# Recognizing an acidic and aromatic surface on an RNHCP domain protein

A surface that mixes carboxylates with aromatic rings makes two demands on a binder. The rings offer nonpolar area to bury, but covering them also strips water from the neighbouring acids, which then need hydrogen bonds or opposite charges in return. An antibody Fv meets this problem on an RNHCP domain-containing protein from Syntrophomonadaceae.

Target: MLKPEGVKLSIQCPACKRSSEEYSWTMKTAAMFSIGEDTCPGVLQVMLATLDGEGEYFDGYRMVCPRCHNGVNFDEIQLPAEEEIRAYAEAAGEEYRNLWL

Starting design: VH: EVQLLESGGGLVQPGGSLRLSCAASGITLIPHAIDYWVRQAPGKGLEWIGSIIGSGSIKTYYADSAKGRFTISRDNSKNTLYLQMNSLRAEDTAVYYCARAWLTFGKPRFLWGQGTLVTVSS VL: DIQMTQSPSSLSASVGDRVTITCQASESISSKKLAWYQQKPGKAPKLLIYRASTLQSGVPSRFSGSGSGTDFTLTISSLQPEDFATYYCQQPISTKRKSSTFGGGTKVEIK

The predicted pose of the binder on its target:
């Protein structure tokens, strides 16, 4: 099972203003945009690359809200605090941090 | 195995135009990549010409030597990068390389093509 | 744009020598944004080092990279015959930099 257990990271949708956990954003986004064979990176990986100064690899990344189903650009979200993201990433583990769907 | 292959080079007269292609093969389409065009004049060093970034909002960036004359585009459905060169000059004579960078499991991958020669001469 | 100045422009060394090549940026850059390439005549460049100090897979451990800020170094701890080549540093494109720059190159010749 790839879903992080016992930890959550919430992301507010800029369109509907509701928050959903990072896992739900990742699964909905991949369901919409993956073309198979691990071609859609998880939202956590995009966040970490951005915090680490390597966000250019994911420039233009679009996400799909799991609640309202609107597509949003990654640069439109309010990024959670860096320390919160890094704690979530540590708890989620290396396999999940590098997830592509 | 992933490979990049440039094509479209050749001899062209000053003021002419040429379109280079860079096809990726042996790969699943990678929409989250940074693509480069880099040239090398005979006996000279590497010169960055421009890059294209992004999967949604596409952004292109150019060296001063290329601005206004060269256009980079990418067709992700064909896994192909293009360089349209207009108003060519003798100093554009070079081997033209494409390169692609992307992250896999948090590690950058870099691939370079073999190069295609462009000669601008009367 | 950032200017990247490599030193020396060329050098001659013997097999087994320690070789040091420097690259100086005109303004401070992130160590994650510095790469080193090897190029042999008639061939495309080959990535050796990325993120200033991380060795690319398949590159011999005699190659190492170091530095930060404006000053970066590529070291070959014991030069081998196959290391005869030209070496380039590069600042790749990033979200903060809308351009990329290569150094002028360092040609390594074997005595």
């Amino acid at each position: 099972m790839l879903k992080p257990e016992g930890v959550k990271l919430s992301i507010q949708c800029p369109a509907c203003k509701r928050s959903s956990e990072e896992y739900s954003w990742t699964m909905k986004t991949a369901a919409m945009f993956s073309i198979g064979e691990d071609t859609c990176p998880g939202v956590l990986q995009v966040m970490l690359a951005t915090l680490d100064g390597e966000g250019e690899y994911f420039d233009g990344y679009r996400m799909v809200c799991p609640r309202c189903h609107n597509g949003v650009n990654f640069d439109e979200i309010q990024l959670p605090a860096e320390e919160e993201i890094r704690a979530y990433a540590e708890a989620a583990g290396e396999e999940y941090r590098n997830l592509w769907l | 195995e992933v490979q990049l292959l440039e094509s479209g080079g050749g001899l062209v007269q000053p003021g002419g135009s040429l379109r280079l292609s860079c096809a990726a093969s042996g790969i699943t389409l990678i929409p989250h990549a940074i693509d480069y065009w880099v040239r090398q004049a005979p006996g000279k060093g590497l010169e960055w010409i421009g890059s294209i970034i992004g999967s949604g909002s596409i952004k292109t960036y150019y060296a001063d030597s290329a601005k206004g004359r060269f256009t980079i585009s990418r067709d992700n459905s064909k896994n192909t990068l293009y360089l349209q060169m207009n108003s060519l000059r003798a100093e554009d004579t070079a081997v033209y390389y494409c390169a692609r960078a992307w992250l896999t499991f948090g590690k950058p991958r870099f691939l370079w093509g073999q190069g295609t020669l462009v000669t601008v001469s009367s | 744009d950032i200017q990247m100045t490599q030193s020396p422009s060329s050098l001659s060394a013997s097999v087994g020598d320690r070789v040091t090549i420097t690259c100086q940026a005109s303004e401070s850059i992130s160590s994650k944004k510095l790469a080193w390439y090897q190029q042999k005549p008639g061939k495309a460049p080959k990535l050796l080092i990325y993120r200033a100090s991380t060795l690319q897979s398949g590159v011999p451990s005699r190659f190492s990279g170091s530095g930060s800020g404006t000053d970066f170094t590529l070291t070959i701890s014991s030069l081998q015959p196959e290391d005869f080549a030209t070496y380039y540093c590069q600042q790749p494109i990033s979200t903060k930099r809308k351009s990329s720059t290569f150094g002028g190159g360092t040609k390594v010749e074997i005595k």

All structures and binding changes here are computed predictions, not laboratory measurements. Numbering is sequential along each chain rather than by an antibody scheme, and binder residues are marked heavy or light.

At the start, heavy His32, Ile34 and Leu103 together cover target Tyr57, Phe58 and Tyr61. Heavy Lys59, light Lys33 and light Arg51 form salt bridges with target Asp59, Glu56 and Glu54, respectively. Each design is made from, and compared with, the best so far, called the working design.

## 1. Heavy Ile53Leu

Heavy Ile53Leu is predicted to make the antibody bind the target better. This CDR-H2 side chain rests against target Asp59 both before and after, so the contacts do not explain the gain. Moving the branch point away from the backbone may ease the fit. The mutation enters the working design.

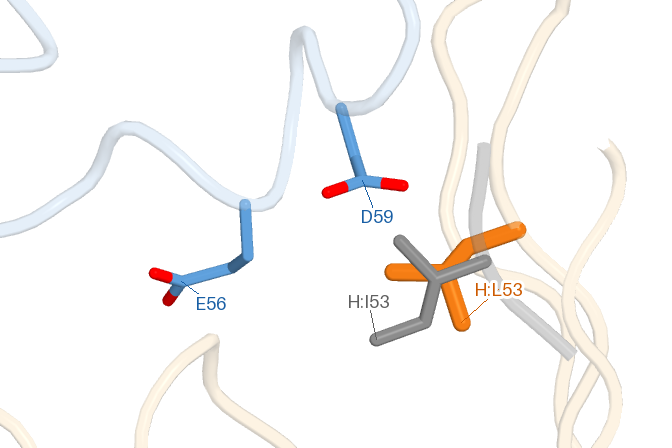
Heavy Ile53Leu beside target Glu56 and Asp59, with the old side chain gray, the new one orange and target residues blue. In every panel, a dashed line is a polar contact in that particular model; only those that persist from model to model count as bonds in the text.

## 2. Heavy His32Gln/Gly54Tyr/Trp102Val

On this prediction, heavy His32Gln/Gly54Tyr/Trp102Val would make binding much weaker. Beforehand, heavy His32 nestles among target Pro41, Phe58, Tyr61 and Trp100, while heavy Gly54 and Trp102 only graze target Asp59 and Tyr57. The mutant cannot be placed reliably. Losing the histidine ring or crowding the glycine site could be responsible, and the set is discarded.

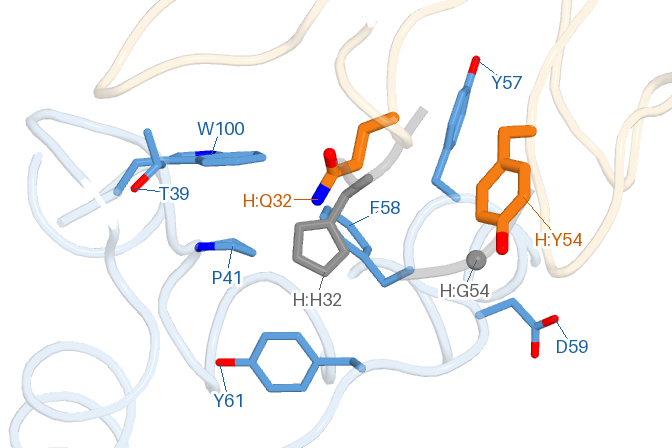
Heavy His32Gln/Gly54Tyr with target Pro41, Phe58, Asp59, Tyr61 and Trp100.

## 3. Heavy Ala101Asn/Phe105Ile/Pro108Ser

With heavy Ala101Asn/Phe105Ile/Pro108Ser, predicted binding suffers severely. In the working design's CDR-H3, Phe105 lies against target Asn98, and the alanine and proline brush target Tyr57. No dependable complex emerges after mutation. A changed loop shape is a plausible cause, though no single mutation can be blamed. None is kept.

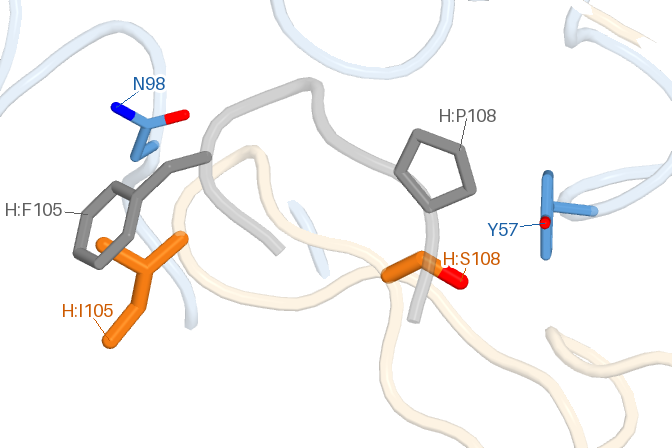
Heavy Phe105Ile/Pro108Ser with target Tyr57 and Asn98.

## 4. Heavy Leu29Phe/Gly56Pro/Phe105Arg

Heavy Leu29Phe/Gly56Pro/Phe105Arg is expected to strengthen the complex. In CDR-H1, the phenylalanine settles on target Ile35, which leucine scarcely reaches. Heavy Pro56 trades glycine's backbone hydrogen bond with target Gly60 for packing against target Phe33 and Arg62, and heavy Ser57 takes over the bond.

Heavy Arg105 keeps the contact with target Asn98 and adds a salt bridge to target Glu94, while light Lys32 gains a hydrogen bond to the backbone of target Asp52. Any of the three mutations may contribute, and all are carried forward.

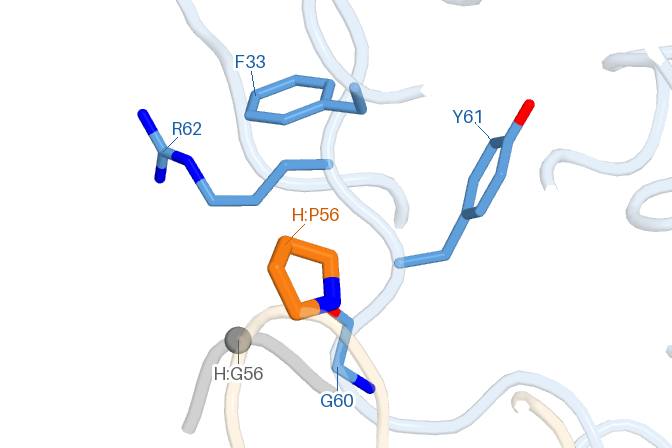
Heavy Gly56Pro with target Phe33, Gly60, Tyr61 and Arg62.

## 5. Heavy Gly54Val

After heavy Gly54Val, the predicted affinity is far lower. The CDR-H2 glycine hardly meets target Asp59, yet with valine there is no trustworthy binding geometry. The loop probably needs glycine's small size or unusual backbone angles, which would also fit the result with tyrosine in design 2. Glycine stays.

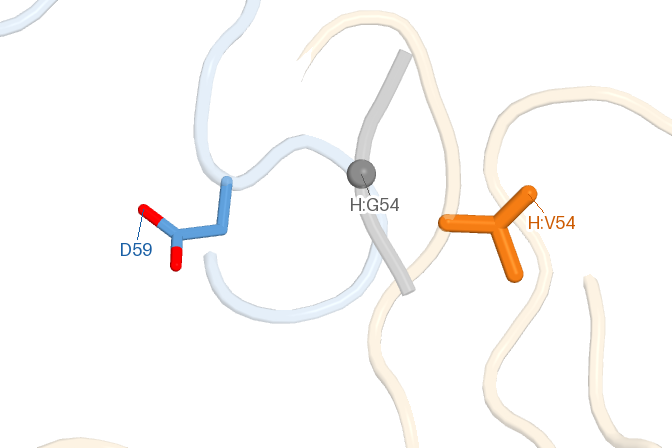
Heavy Gly54Val beside target Asp59.

## 6. Heavy Ala33Arg

Heavy Ala33Arg makes the modelled antibody bind better. Alanine has no persistent target contact, and arginine only skims target Tyr57, but nearby heavy Ile30 now reaches target Trp100. With no new salt bridge, the benefit may come indirectly from how CDR-H1 sits. The arginine is retained.

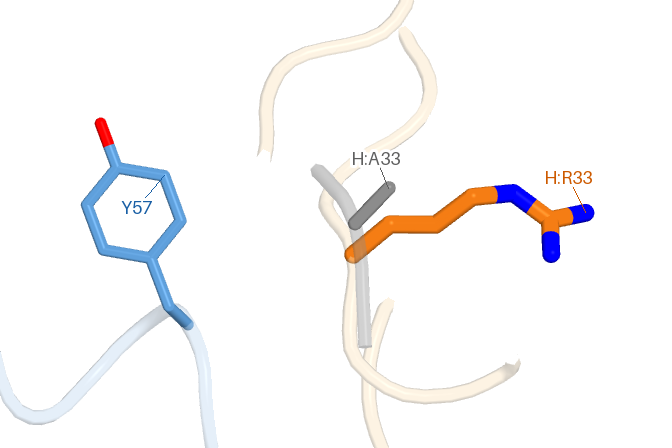
Heavy Ala33Arg beside target Tyr57.

## 7. Heavy His32Met/Leu53Asn/Pro56Asn

As computed, heavy His32Met/Leu53Asn/Pro56Asn would make binding much weaker. Methionine keeps histidine's partners, and heavy Asn53 still meets target Asp59. Hydrogen bonds even appear from heavy Asn56 to the backbone of target Arg62, and from heavy Tyr61 to target Asp59.

However, heavy Ser55 loses its backbone bonds with target Asp59 and Tyr61, and heavy Ile30 leaves target Trp100. The new polar contacts apparently fail to repay these losses, and the working design stands.

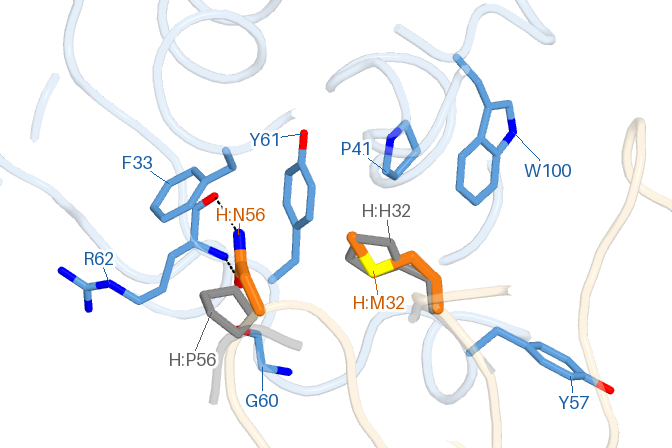
Heavy His32Met/Pro56Asn with target Phe33, Pro41, Tyr61, Arg62 and Trp100.

## 8. Light Ser94Thr

With light Ser94Thr, predicted binding is essentially unaffected. Either small hydroxyl residue in CDR-L3 makes only glancing contact with target Glu56. Light Lys32 stops packing against target Asp52 and Glu54, which suggests that those contacts count for little. Serine remains.

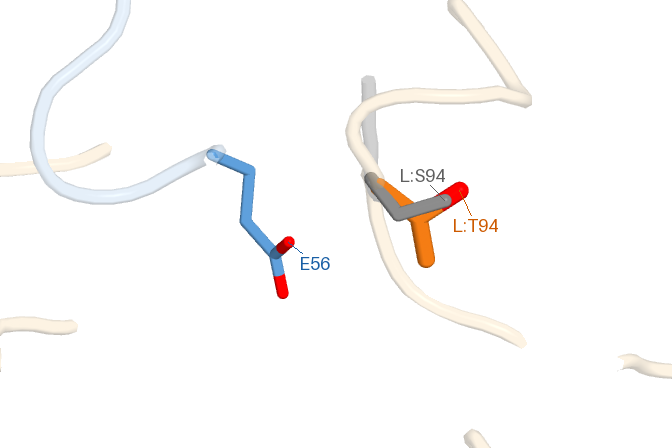
Light Ser94Thr beside target Glu56.

## 9. Heavy Ile34Gly

Heavy Ile34Gly is expected to weaken the complex greatly. The CDR-H1 isoleucine lies across target Glu56 and Tyr57, and without it no convincing docked arrangement is found. Glycine removes nonpolar bulk and loosens the backbone, and either effect could matter. The mutation is dropped.

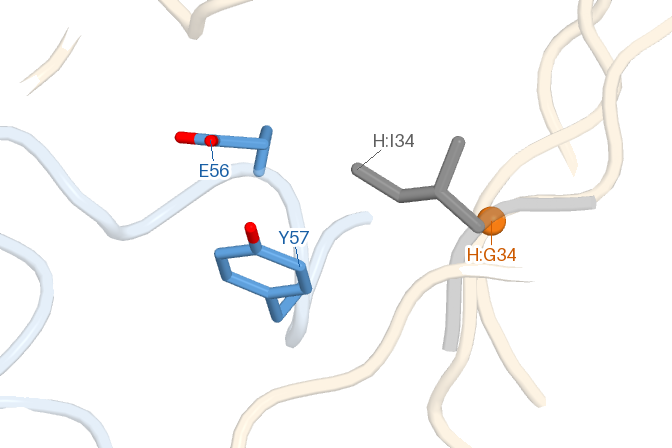
Heavy Ile34Gly with target Glu56 and Tyr57.

## 10. Light Ser94Lys

After light Ser94Lys, the computed affinity is lower. Like serine, lysine stays at the fringe of target Glu56 and forms no salt bridge, while light Lys33 loses its hydrogen bond to the backbone of target Gly53. The long cation may disturb its neighbours without finding a partner of its own. It is not adopted.

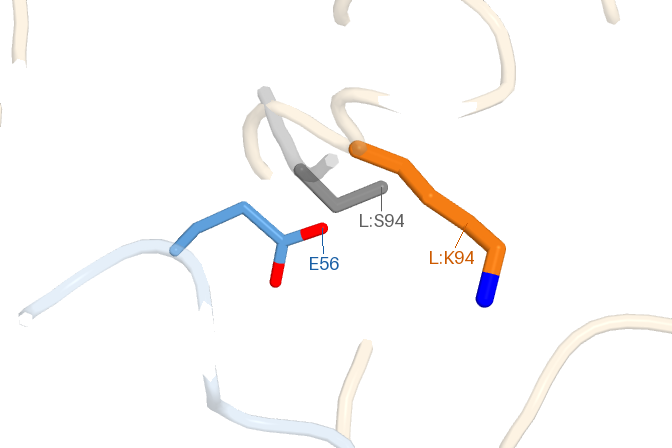
Light Ser94Lys beside target Glu56.

## 11. Heavy Ser55Pro/Pro108Ile and light Ile93Tyr

Heavy Ser55Pro/Pro108Ile with light Ile93Tyr is predicted to make the antibody bind better. Marginal contacts become real packing, with heavy Ile108 on target Tyr57 and light Tyr93 on target Glu56. Heavy Arg33 gains a backbone hydrogen bond with target Tyr57, heavy Ser57 bonds to target Asp59, and heavy Pro56 shifts from target Tyr61 and Arg62 to Gly60.

Heavy Pro55, which has no amide hydrogen, gives up serine's backbone bonds with target Asp59 and Tyr61, and heavy Ile30 parts from target Trp100. The gains seem to outweigh these costs, and the three mutations join the working design as a group.

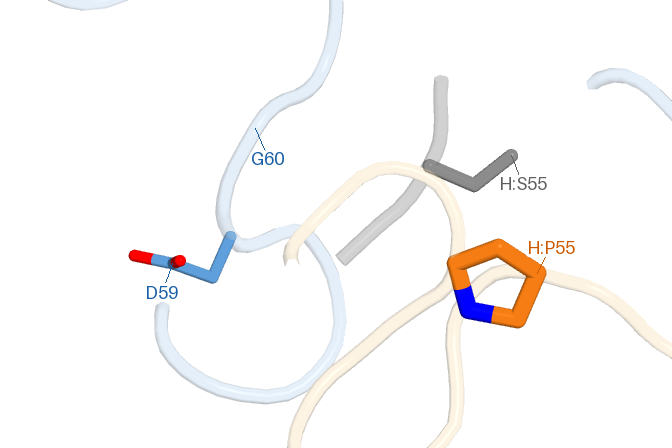
Heavy Ser55Pro with target Asp59 and Gly60.

## 12. Heavy Leu103Tyr/Gly106Thr and light Arg51Ser

On this prediction, heavy Leu103Tyr/Gly106Thr with light Arg51Ser would make binding far weaker. Before mutation, heavy Leu103 contacts target Glu54, Tyr57 and Phe58, the heavy Gly106 backbone bonds to target Asn98, and light Arg51 in CDR-L2 pairs with target Glu54. The mutant's placement is uncertain, so crowding in CDR-H3 and loss of the charge are only candidate causes. The set is discarded.

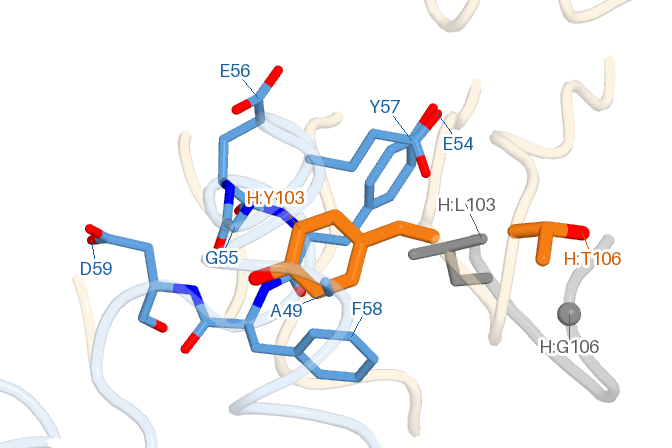
Heavy Leu103Tyr/Gly106Thr laid onto the working design's pose, with target Glu54, Tyr57 and Phe58.

## 13. Heavy Leu103Glu

With heavy Leu103Glu, modelled binding suffers. Glutamate still touches target Tyr57, but it gives up leucine's packing with target Phe58 and brings a negative charge close to target Glu54. The backbone hydrogen bonds of heavy Arg33 and Gly106 also disappear. Repulsion and poorer nonpolar cover are the likely reasons, and leucine stays.

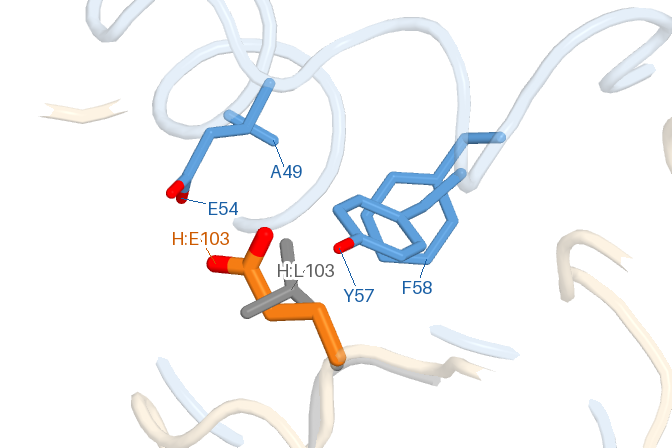
Heavy Leu103Glu with target Ala49, Glu54, Tyr57 and Phe58.

## 14. Heavy Thr28Ile/Ser57Ala and light Tyr93Glu

Heavy Thr28Ile/Ser57Ala with light Tyr93Glu is expected to weaken the complex sharply. Heavy Ile28 loses threonine's faint contact with target Glu37. Heavy Ala57 lacks the hydroxyl to bond with target Asp59 and rests on target Gly60 instead. Light Glu93 scarcely reaches target Glu56, perhaps because the acids repel.

Hydrogen bonds from heavy Arg33 to target Tyr57 and from light Thr95 to target Glu56 are also lost. The cost cannot be divided among the mutations, and none is kept.

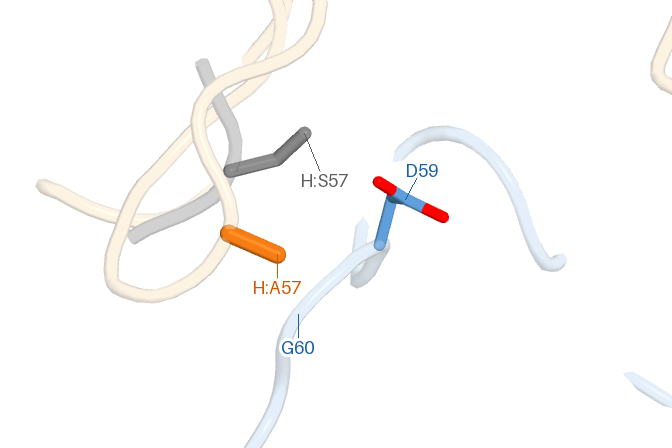
Heavy Ser57Ala with target Asp59 and Gly60.

## 15. Heavy Ser57Leu

After heavy Ser57Leu, the predicted affinity is much lower. Like alanine, leucine exchanges the hydrogen bond to target Asp59 for packing against target Gly60, and the same bonds from heavy Arg33 and light Thr95 vanish. This lone mutation suggests that the small CDR-H2 hydroxyl helps align the wider interface. Serine is retained.

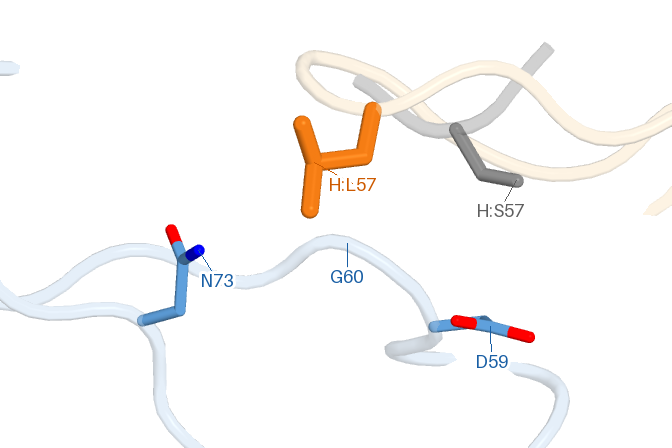
Heavy Ser57Leu with target Asp59, Gly60 and Asn73.

## 16. Heavy His32Asn and light Lys32Arg/Arg51Val

Heavy His32Asn with light Lys32Arg/Arg51Val makes the modelled antibody bind far worse. Of histidine's partners, heavy Asn32 keeps only target Phe58. Light Val51 cannot form the salt bridge with target Glu54, and light Arg32 loses lysine's already tenuous contacts. Heavy Pro31 and Ile108 also lose their packing against target Thr39 and Tyr57. The missing ring and charge pair may both contribute, and the working design is unchanged.

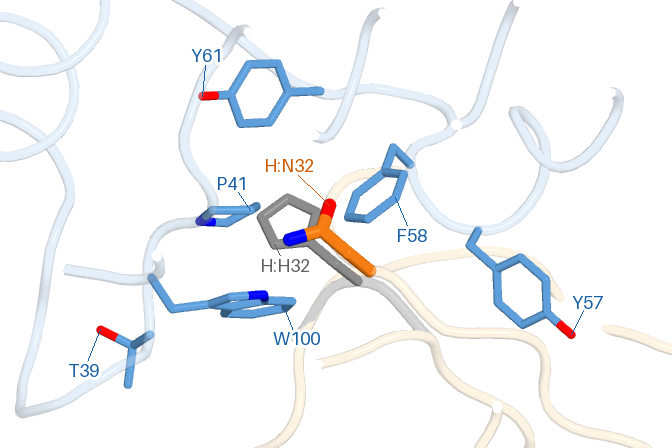
Heavy His32Asn with target Pro41, Phe58, Tyr61 and Trp100.

## The resulting antibody

The best overall is design 11, predicted to bind far better than the starting antibody. It carries heavy Leu29Phe/Ala33Arg/Ile53Leu/Ser55Pro/Gly56Pro/Phe105Arg/Pro108Ile and light Ile93Tyr, and its interface is modelled with confidence.

Final design: VH: EVQLLESGGGLVQPGGSLRLSCAASGITFIPHRIDYWVRQAPGKGLEWIGSILGPPSIKTYYADSAKGRFTISRDNSKNTLYLQMNSLRAEDTAVYYCARAWLTRGKIRFLWGQGTLVTVSS VL: DIQMTQSPSSLSASVGDRVTITCQASESISSKKLAWYQQKPGKAPKLLIYRASTLQSGVPSRFSGSGSGTDFTLTISSLQPEDFATYYCQQPYSTKRKSSTFGGGTKVEIK

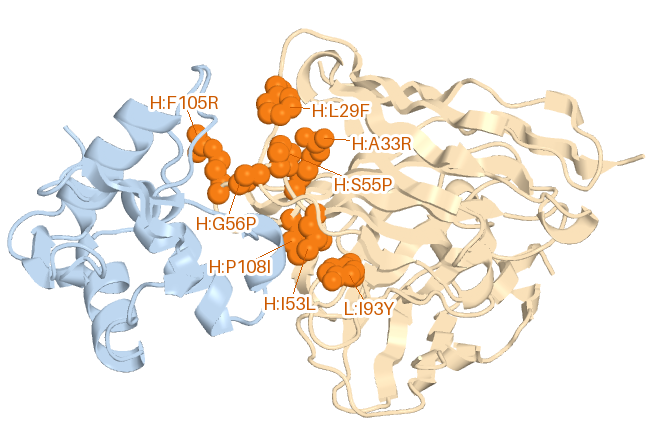
The whole final complex, with the target pale blue, the binder pale orange and side chains that differ from the start as orange spheres.

## What this target wants from a binder

The predictions favor nonpolar cover around target Tyr57 and Phe58, supplied by aliphatic side chains at heavy 34, 103 and 108. Histidine at heavy 32 fits among target Pro41, Phe58, Tyr61 and Trp100, while aromatic residues at heavy 29 and light 93 meet target Ile35 and Glu56. The evidence for these three rings and for heavy Ile108 comes only from combined mutations, whereas heavy Leu53 and Arg33 each improve predicted binding alone.

The target's acids are best met by well-placed polar partners: light Arg51 for Glu54, light Lys33 and Thr95 for Glu56, and heavy Lys59 and the small hydroxyl of heavy Ser57 for Asp59.

The predictions disfavor bulk in place of heavy Gly54, removal of the heavy Ile34 side chain, a nonpolar residue at heavy 57, and an acid at heavy 103 or possibly light 93. They also disfavor lysine at light 94, a reminder that positive charge near an acidic surface does not guarantee a salt bridge.